Biochemist: The target is a bacteriophage protein from Desulfovibrionaceae, possibly a single domain of it: MANLLYPAFKRSLGNGFFNLSADPLKCALLKSTYLPDAAHAVFADVAGHEASGDGYTPGGQALSGVTWTVSGTACALDAADPVWTEATVTARYAVVYAAKTAGSLADPLVCLLDFGADRGVTGGIFTAVFDAAGILGLE

The starting design is a 75-residue minibinder: ANLESVNELRKKYKNLGYEVIEIQGMLMIVRFTKTGINVHYEYDVIYYEKGTKKPLVKRETFDIFFPLKGKSLEQ

Where does it sit?

Structural biologist: All structures and outcomes here are computed, not measured. The binder's first strand pairs with a target strand through backbone hydrogen bonds to Thr122, Ile125, Thr127 and Val129, while its side chains reach target Phe115, Arg119 and their neighbours. Each trial modifies the running best, and only improvements carry forward.

Biochemist: What does the binder edit F32W do?

Structural biologist: Predicted binding is about unchanged. Phe32, on the first strand, rests against target Leu113, Asp114 and Phe115. Tryptophan also reaches Ala94, Ala128, Val129 and Phe130 and adds hydrogen bonds, but the smaller ring apparently suffices. Phe32 stays.

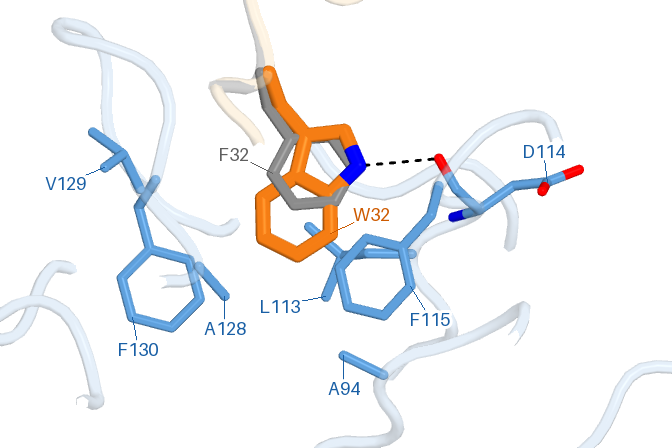
F32W, with the old side chain gray, the new one orange, and target residues including Leu113, Phe115 and Phe130 blue. Throughout, dashed lines are the polar contacts of just the one model drawn; the discussion ignores those that don't recur across predictions.

Biochemist: And Q75E, at the binder's C-terminus?

Structural biologist: There is no clear predicted change. Gln75 only grazes target Asp131 and Gly137, and glutamate makes no lasting contact, so there seems little to lose.

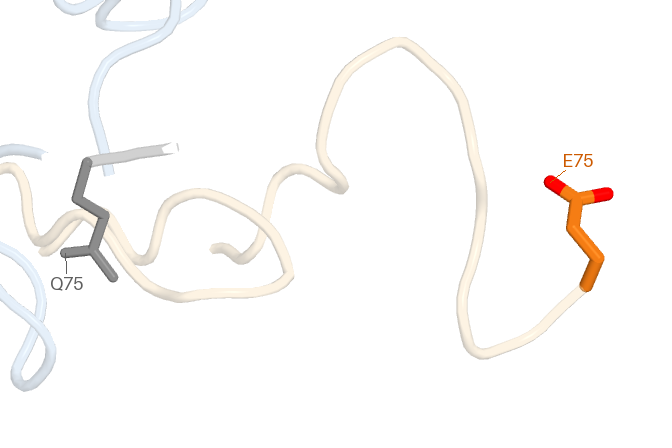
Q75E, with the old binder overlaid on the new pose and no target residue near enough to draw.

Biochemist: What about F32G?

Structural biologist: It brings a large predicted loss. The binder can no longer be placed reliably. Glycine removes the ring covering target Leu113 and Phe115, and its flexibility may also loosen the paired strand.

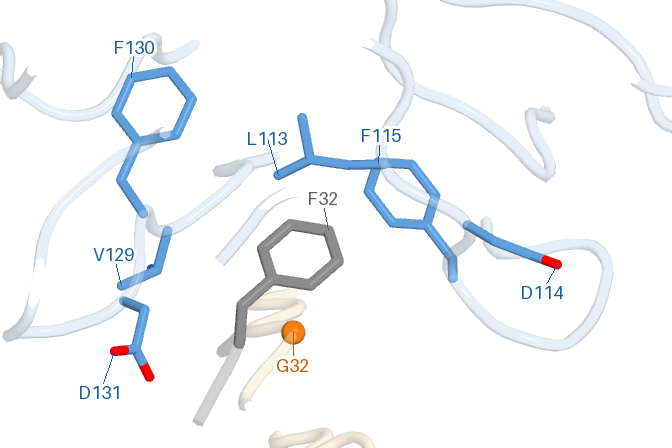
F32G beside target Leu113, Asp114, Phe115 and Val129.

Biochemist: How does L27F fare?

Structural biologist: Predicted binding is reduced. Leu27, on the first strand, lies against target Ile125. With phenylalanine the binding arrangement is uncertain; a rigid ring may fit that branched neighbour less well.

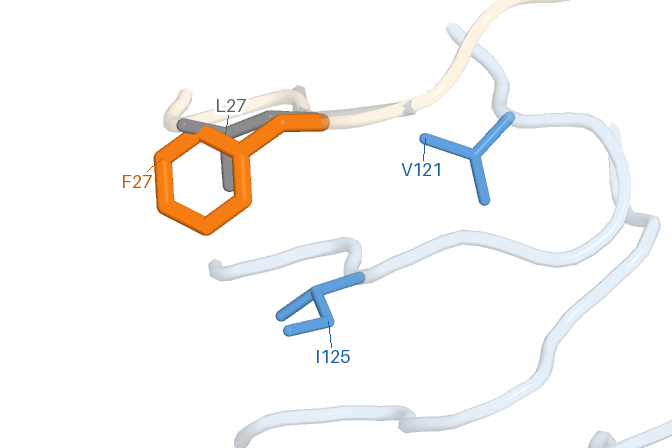
L27F near target Val121 and Ile125.

Biochemist: What happens with E74F, in the binder's tail?

Structural biologist: Predicted binding is greatly improved, and this becomes the running best. Glu74 hardly reaches target Asn3, whereas phenylalanine lies along Ala133 through Gly137 and meets Glu139. That largely nonpolar stretch probably suits a ring better than a carboxylate. Binder Leu73 now also meets target Leu4, binder Lys69 forms a backbone hydrogen bond with target Met1, and binder Phe32 trades target Asp114 for Phe130.

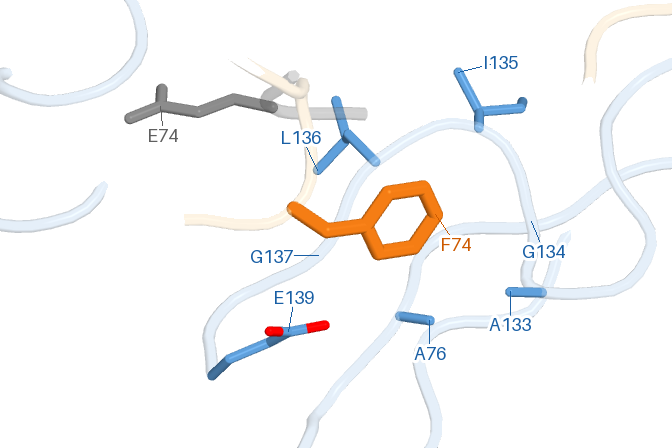
E74F beside target Ala133 through Gly137 and Glu139, with the old binder overlaid on the new pose.

Biochemist: With Phe74 in place, what does Q75H do?

Structural biologist: It is predicted to diminish binding sharply. Gln75 now makes backbone hydrogen bonds with target Gly137 and Glu139. Histidine keeps them, so the contacts do not explain the loss.

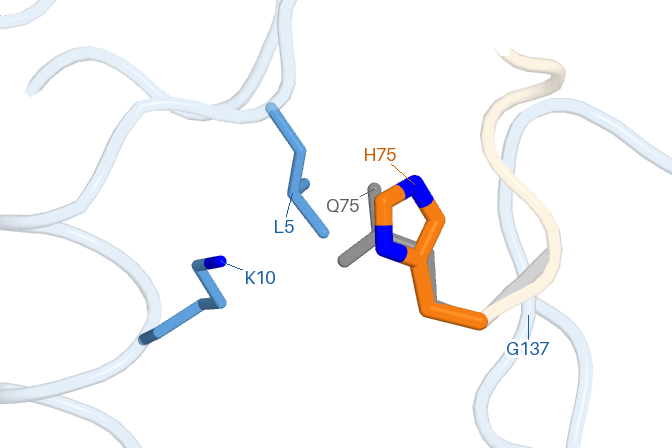
Q75H near target Leu5, Lys10 and Gly137.

Biochemist: And the pair I29A/L73R?

Structural biologist: The predicted loss is large, with no dependable placement of the binder. Ile29, on the first strand, only brushes target Thr127 and Val129. Leu73, in the tail, nestles among target Asn3, Leu4, Leu5, Cys111 and Leu136. A charge in that mostly greasy patch is a plausible cause, but alanine could also weaken the strand, and neither edit is tested alone.

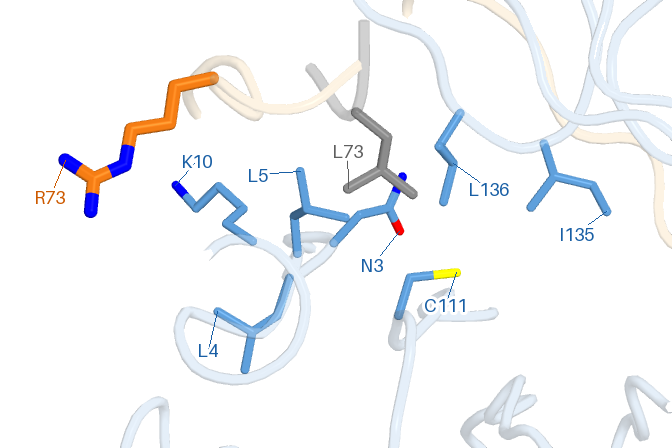
L73R overlaid on the earlier pose, among target Leu4, Leu5, Cys111 and Leu136.

Biochemist: What comes of V30I/F74H?

Structural biologist: Predicted binding is essentially unchanged, so neither is kept. On the first strand, Ile30 retains valine's contacts with target Phe115 and Arg119 and adds Phe126. His74 loses target Ile135 and Gly137 but hydrogen-bonds to the Gly134 backbone. Both edits may be tolerated, or their effects may cancel.

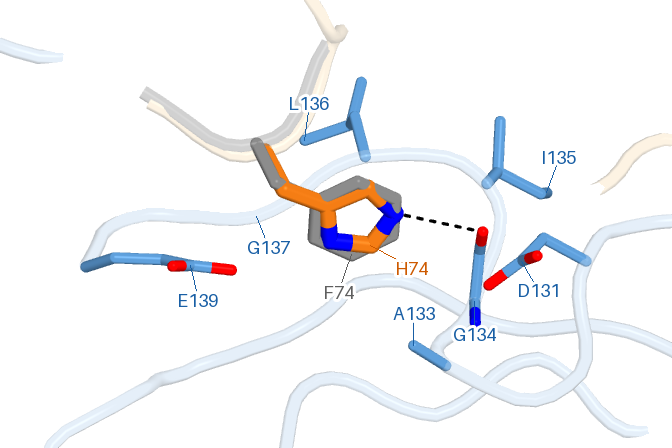
F74H beside target Ala133, Gly134, Leu136 and Glu139.

Biochemist: What about I64Y, on the binder's third strand?

Structural biologist: It makes little predicted difference. Ile64 skims target Arg119, and tyrosine finds no stable partner, suggesting a peripheral position.

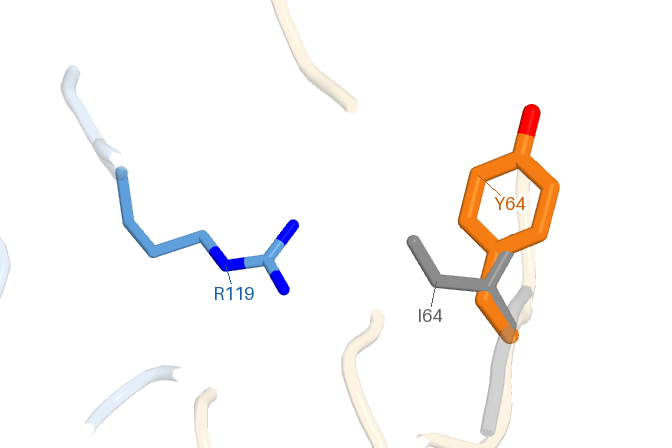
I64Y near target Arg119.

Biochemist: And R31W, on the first strand?

Structural biologist: That is a predicted loss. Either side chain touches target Val129, but with tryptophan, binder Val30 loses target Arg119. The bulky ring may shift the strand, though the contacts leave the cause unclear.

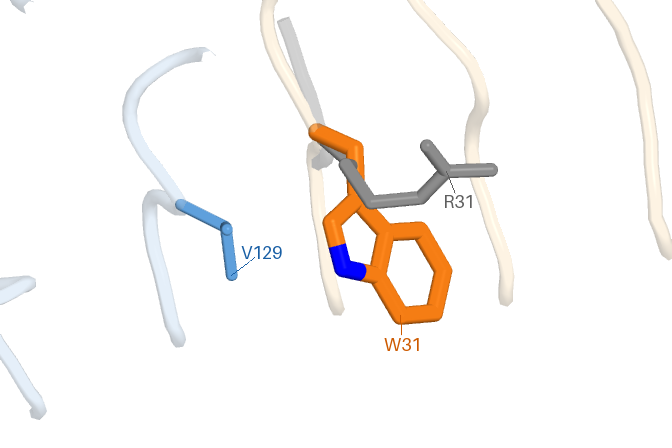
R31W beside target Val129.

Biochemist: How does M28Y turn out?

Structural biologist: Predicted binding is greatly reduced. Met28 sits in the middle of the paired strand, against target Arg119 and Phe126. Tyrosine yields no trustworthy bound arrangement, perhaps because its ring cannot bend into the space methionine occupies.

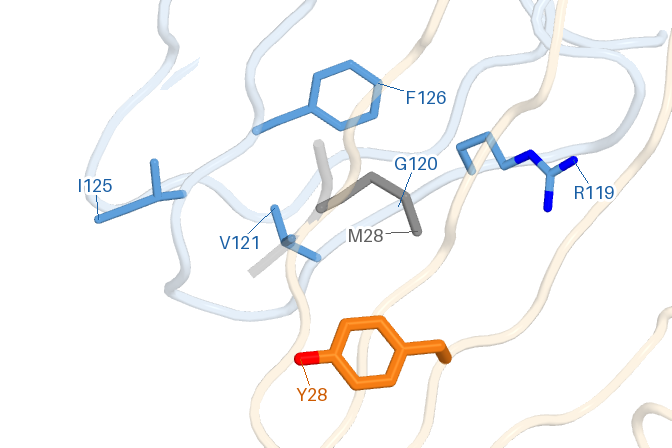
M28Y overlaid on the earlier pose, near target Arg119, Val121 and Phe126.

Biochemist: What does F66V do on the third strand?

Structural biologist: It is predicted to boost binding, and Val66 joins Phe74 in the running best. Phe66 has only a glancing contact with target Arg119, while valine meets Met1. Binder Lys34 exchanges a hydrogen bond to target Asp131 for a salt bridge with Glu139, and binder Val30 and Phe32 lose target Arg119 and Phe130, respectively. Removing the ring may let the interface settle differently.

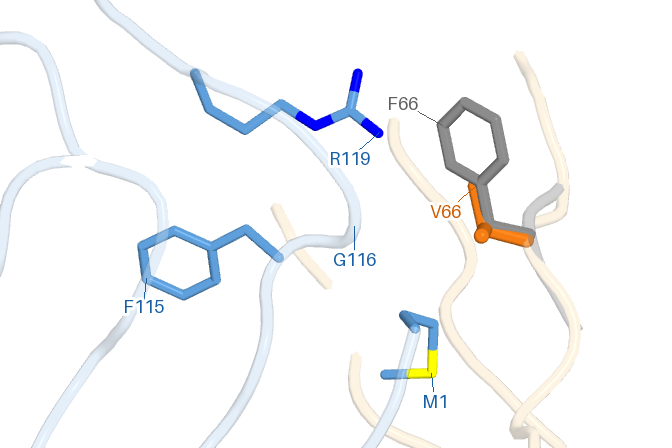
F66V near target Met1, Phe115, Gly116 and Arg119.

Biochemist: And V30I by itself?

Structural biologist: Predicted binding stays about level. Isoleucine keeps target Phe115 and the strand pairing, and its extra carbon reaches Arg119 and Phe126. Either branched, strand-favoring residue seems adequate, and Val30 remains.

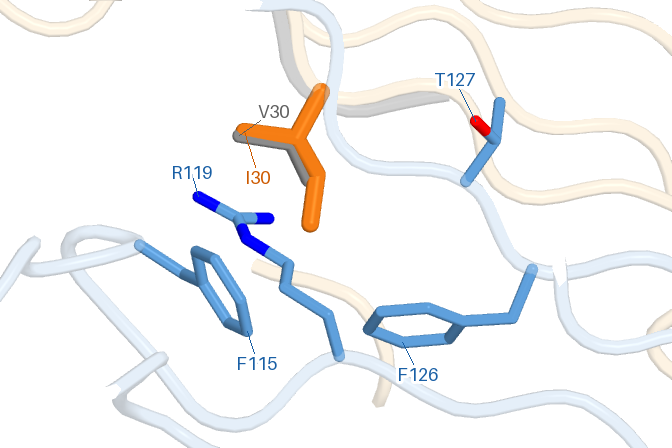
V30I among target Phe115, Arg119, Phe126 and Thr127.

Biochemist: What about V66M?

Structural biologist: Neither gain nor loss is evident in the prediction. Methionine touches target Gly116 instead of Met1. This suggests that valine's advantage over phenylalanine comes more from shedding the ring than from touching Met1.

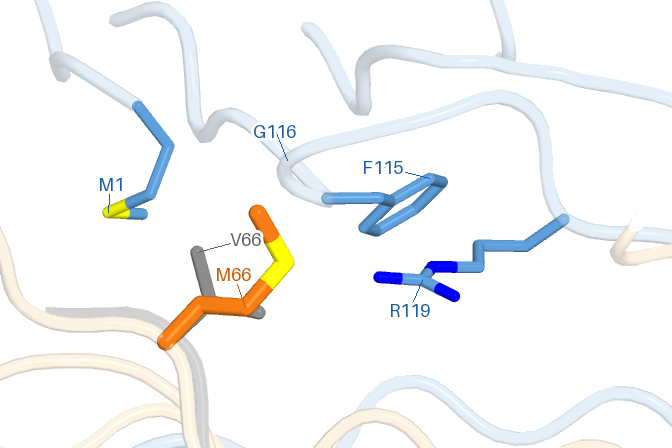
V66M near target Met1, Phe115, Gly116 and Arg119.

Biochemist: What is the effect of M28W?

Structural biologist: It is predicted to diminish binding substantially. Tryptophan keeps methionine's contacts, adds target Gly120 and Val121, and hydrogen-bonds to the Gly120 backbone. Those contacts do not account for the loss, but together with the tyrosine result, it suggests that a large ring strains the fit here.

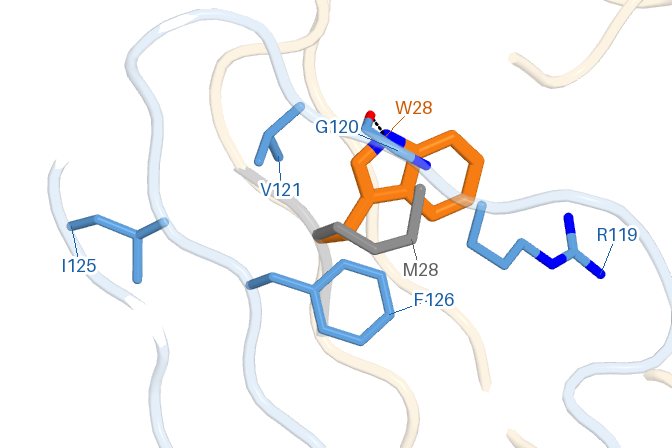
M28W beside target Arg119, Gly120, Val121 and Phe126.

Biochemist: And F32V?

Structural biologist: Predicted binding is reduced. Valine holds target Leu113 but loses Phe115 and the backbone hydrogen bonds to Val129 and Asp131. Binder Leu73 also loses target Leu113. With tryptophan tolerated and glycine very costly, this position appears to need a large hydrophobic side chain.

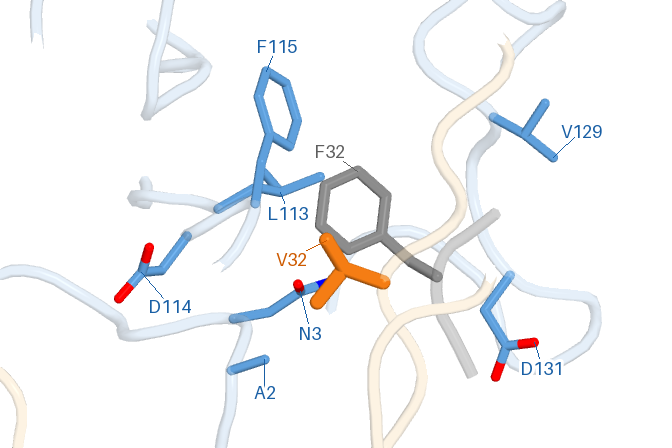
F32V near target Leu113, Phe115, Val129 and Asp131.

Biochemist: How does M28E compare with the running best?

Structural biologist: Predicted binding is roughly unchanged. Glutamate preserves the strand pairing and the contacts with target Arg119 and Phe126, while binder Ile29 gains target Thr127. No salt bridge appears, so a slim, flexible shape may matter more here than charge. Met28 stays.

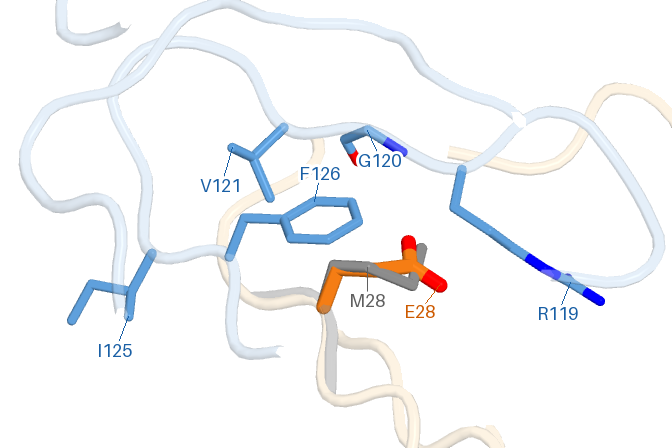
M28E beside target Arg119, Ile125 and Phe126.

Biochemist: What about Y41E, on the binder's second strand?

Structural biologist: There is no appreciable predicted change, and the edit is not kept. Tyr41 scarcely meets target Arg119, whereas glutamate forms a salt bridge with it, and binder Ile29 again gains target Thr127. The cost of stripping water from the charges may offset their attraction.

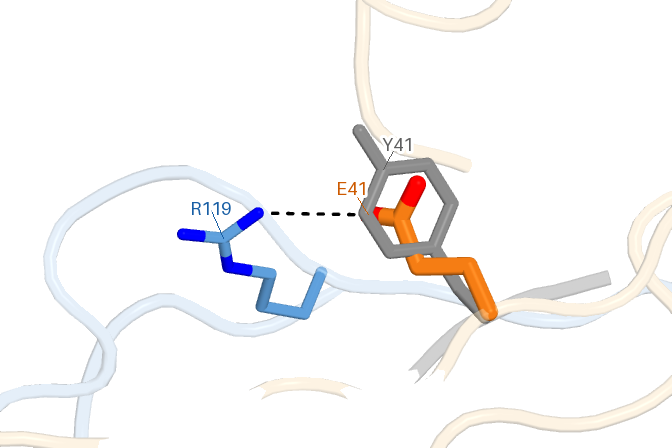
Y41E beside target Arg119.

Biochemist: And Q24L/Y41E?

Structural biologist: The pair gives a predicted gain and becomes the running best. Gln24, on the first strand, has no persistent target contact, but leucine leans on target Thr122, possibly against its methyl group. The Glu41 salt bridge and Ile29 contact recur. Since Y41E alone is neutral, Leu24 appears to make the difference, though whether it needs Glu41 is untested.

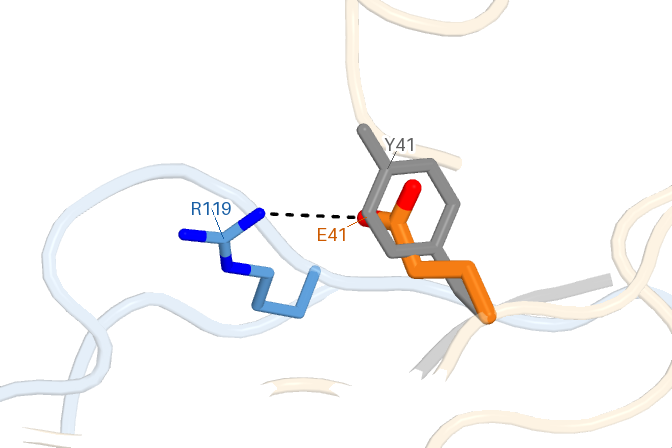
The Y41E edit of Q24L/Y41E beside target Arg119.

Biochemist: Which design is best overall?

Structural biologist: It carries Q24L/Y41E/F66V/E74F, with a confidently modelled interface and predicted binding greatly improved over the start: ANLESVNELRKKYKNLGYEVIEILGMLMIVRFTKTGINVHEEYDVIYYEKGTKKPLVKRETFDIFVPLKGKSLFQ

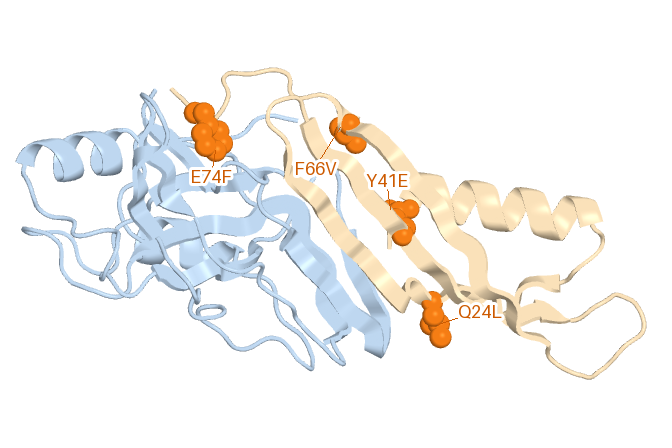
The final complex, with the target pale blue, the binder pale orange, and side chains that differ from the start as orange spheres.

Biochemist: So what does this target want from a binder?

Structural biologist: The predictions favor a strand paired along target Thr122 to Asp131, plus a hydrophobic tail. On the binder's strand, they favor a large aromatic at position 32 against target Leu113 and Phe115, valine or isoleucine at 30, and a slim, flexible chain at 28 against target Arg119 and Phe126. In the tail, they favor phenylalanine over glutamate at 74, along target Ala133 to Glu139, though histidine may serve. The best design also keeps Leu73 against target Leu4, Leu5 and Leu136. Around this core, valine or methionine suits binder position 66, and Leu24 helps in the company of Glu41.

They disfavor small residues at binder position 32, aromatic rings at 27, 28, 31 and 66, the I29A/L73R pair, and histidine at 75 once the tail is engaged. Extra contacts or a new salt bridge do not by themselves assure a predicted gain; the side chain's fit appears to matter more.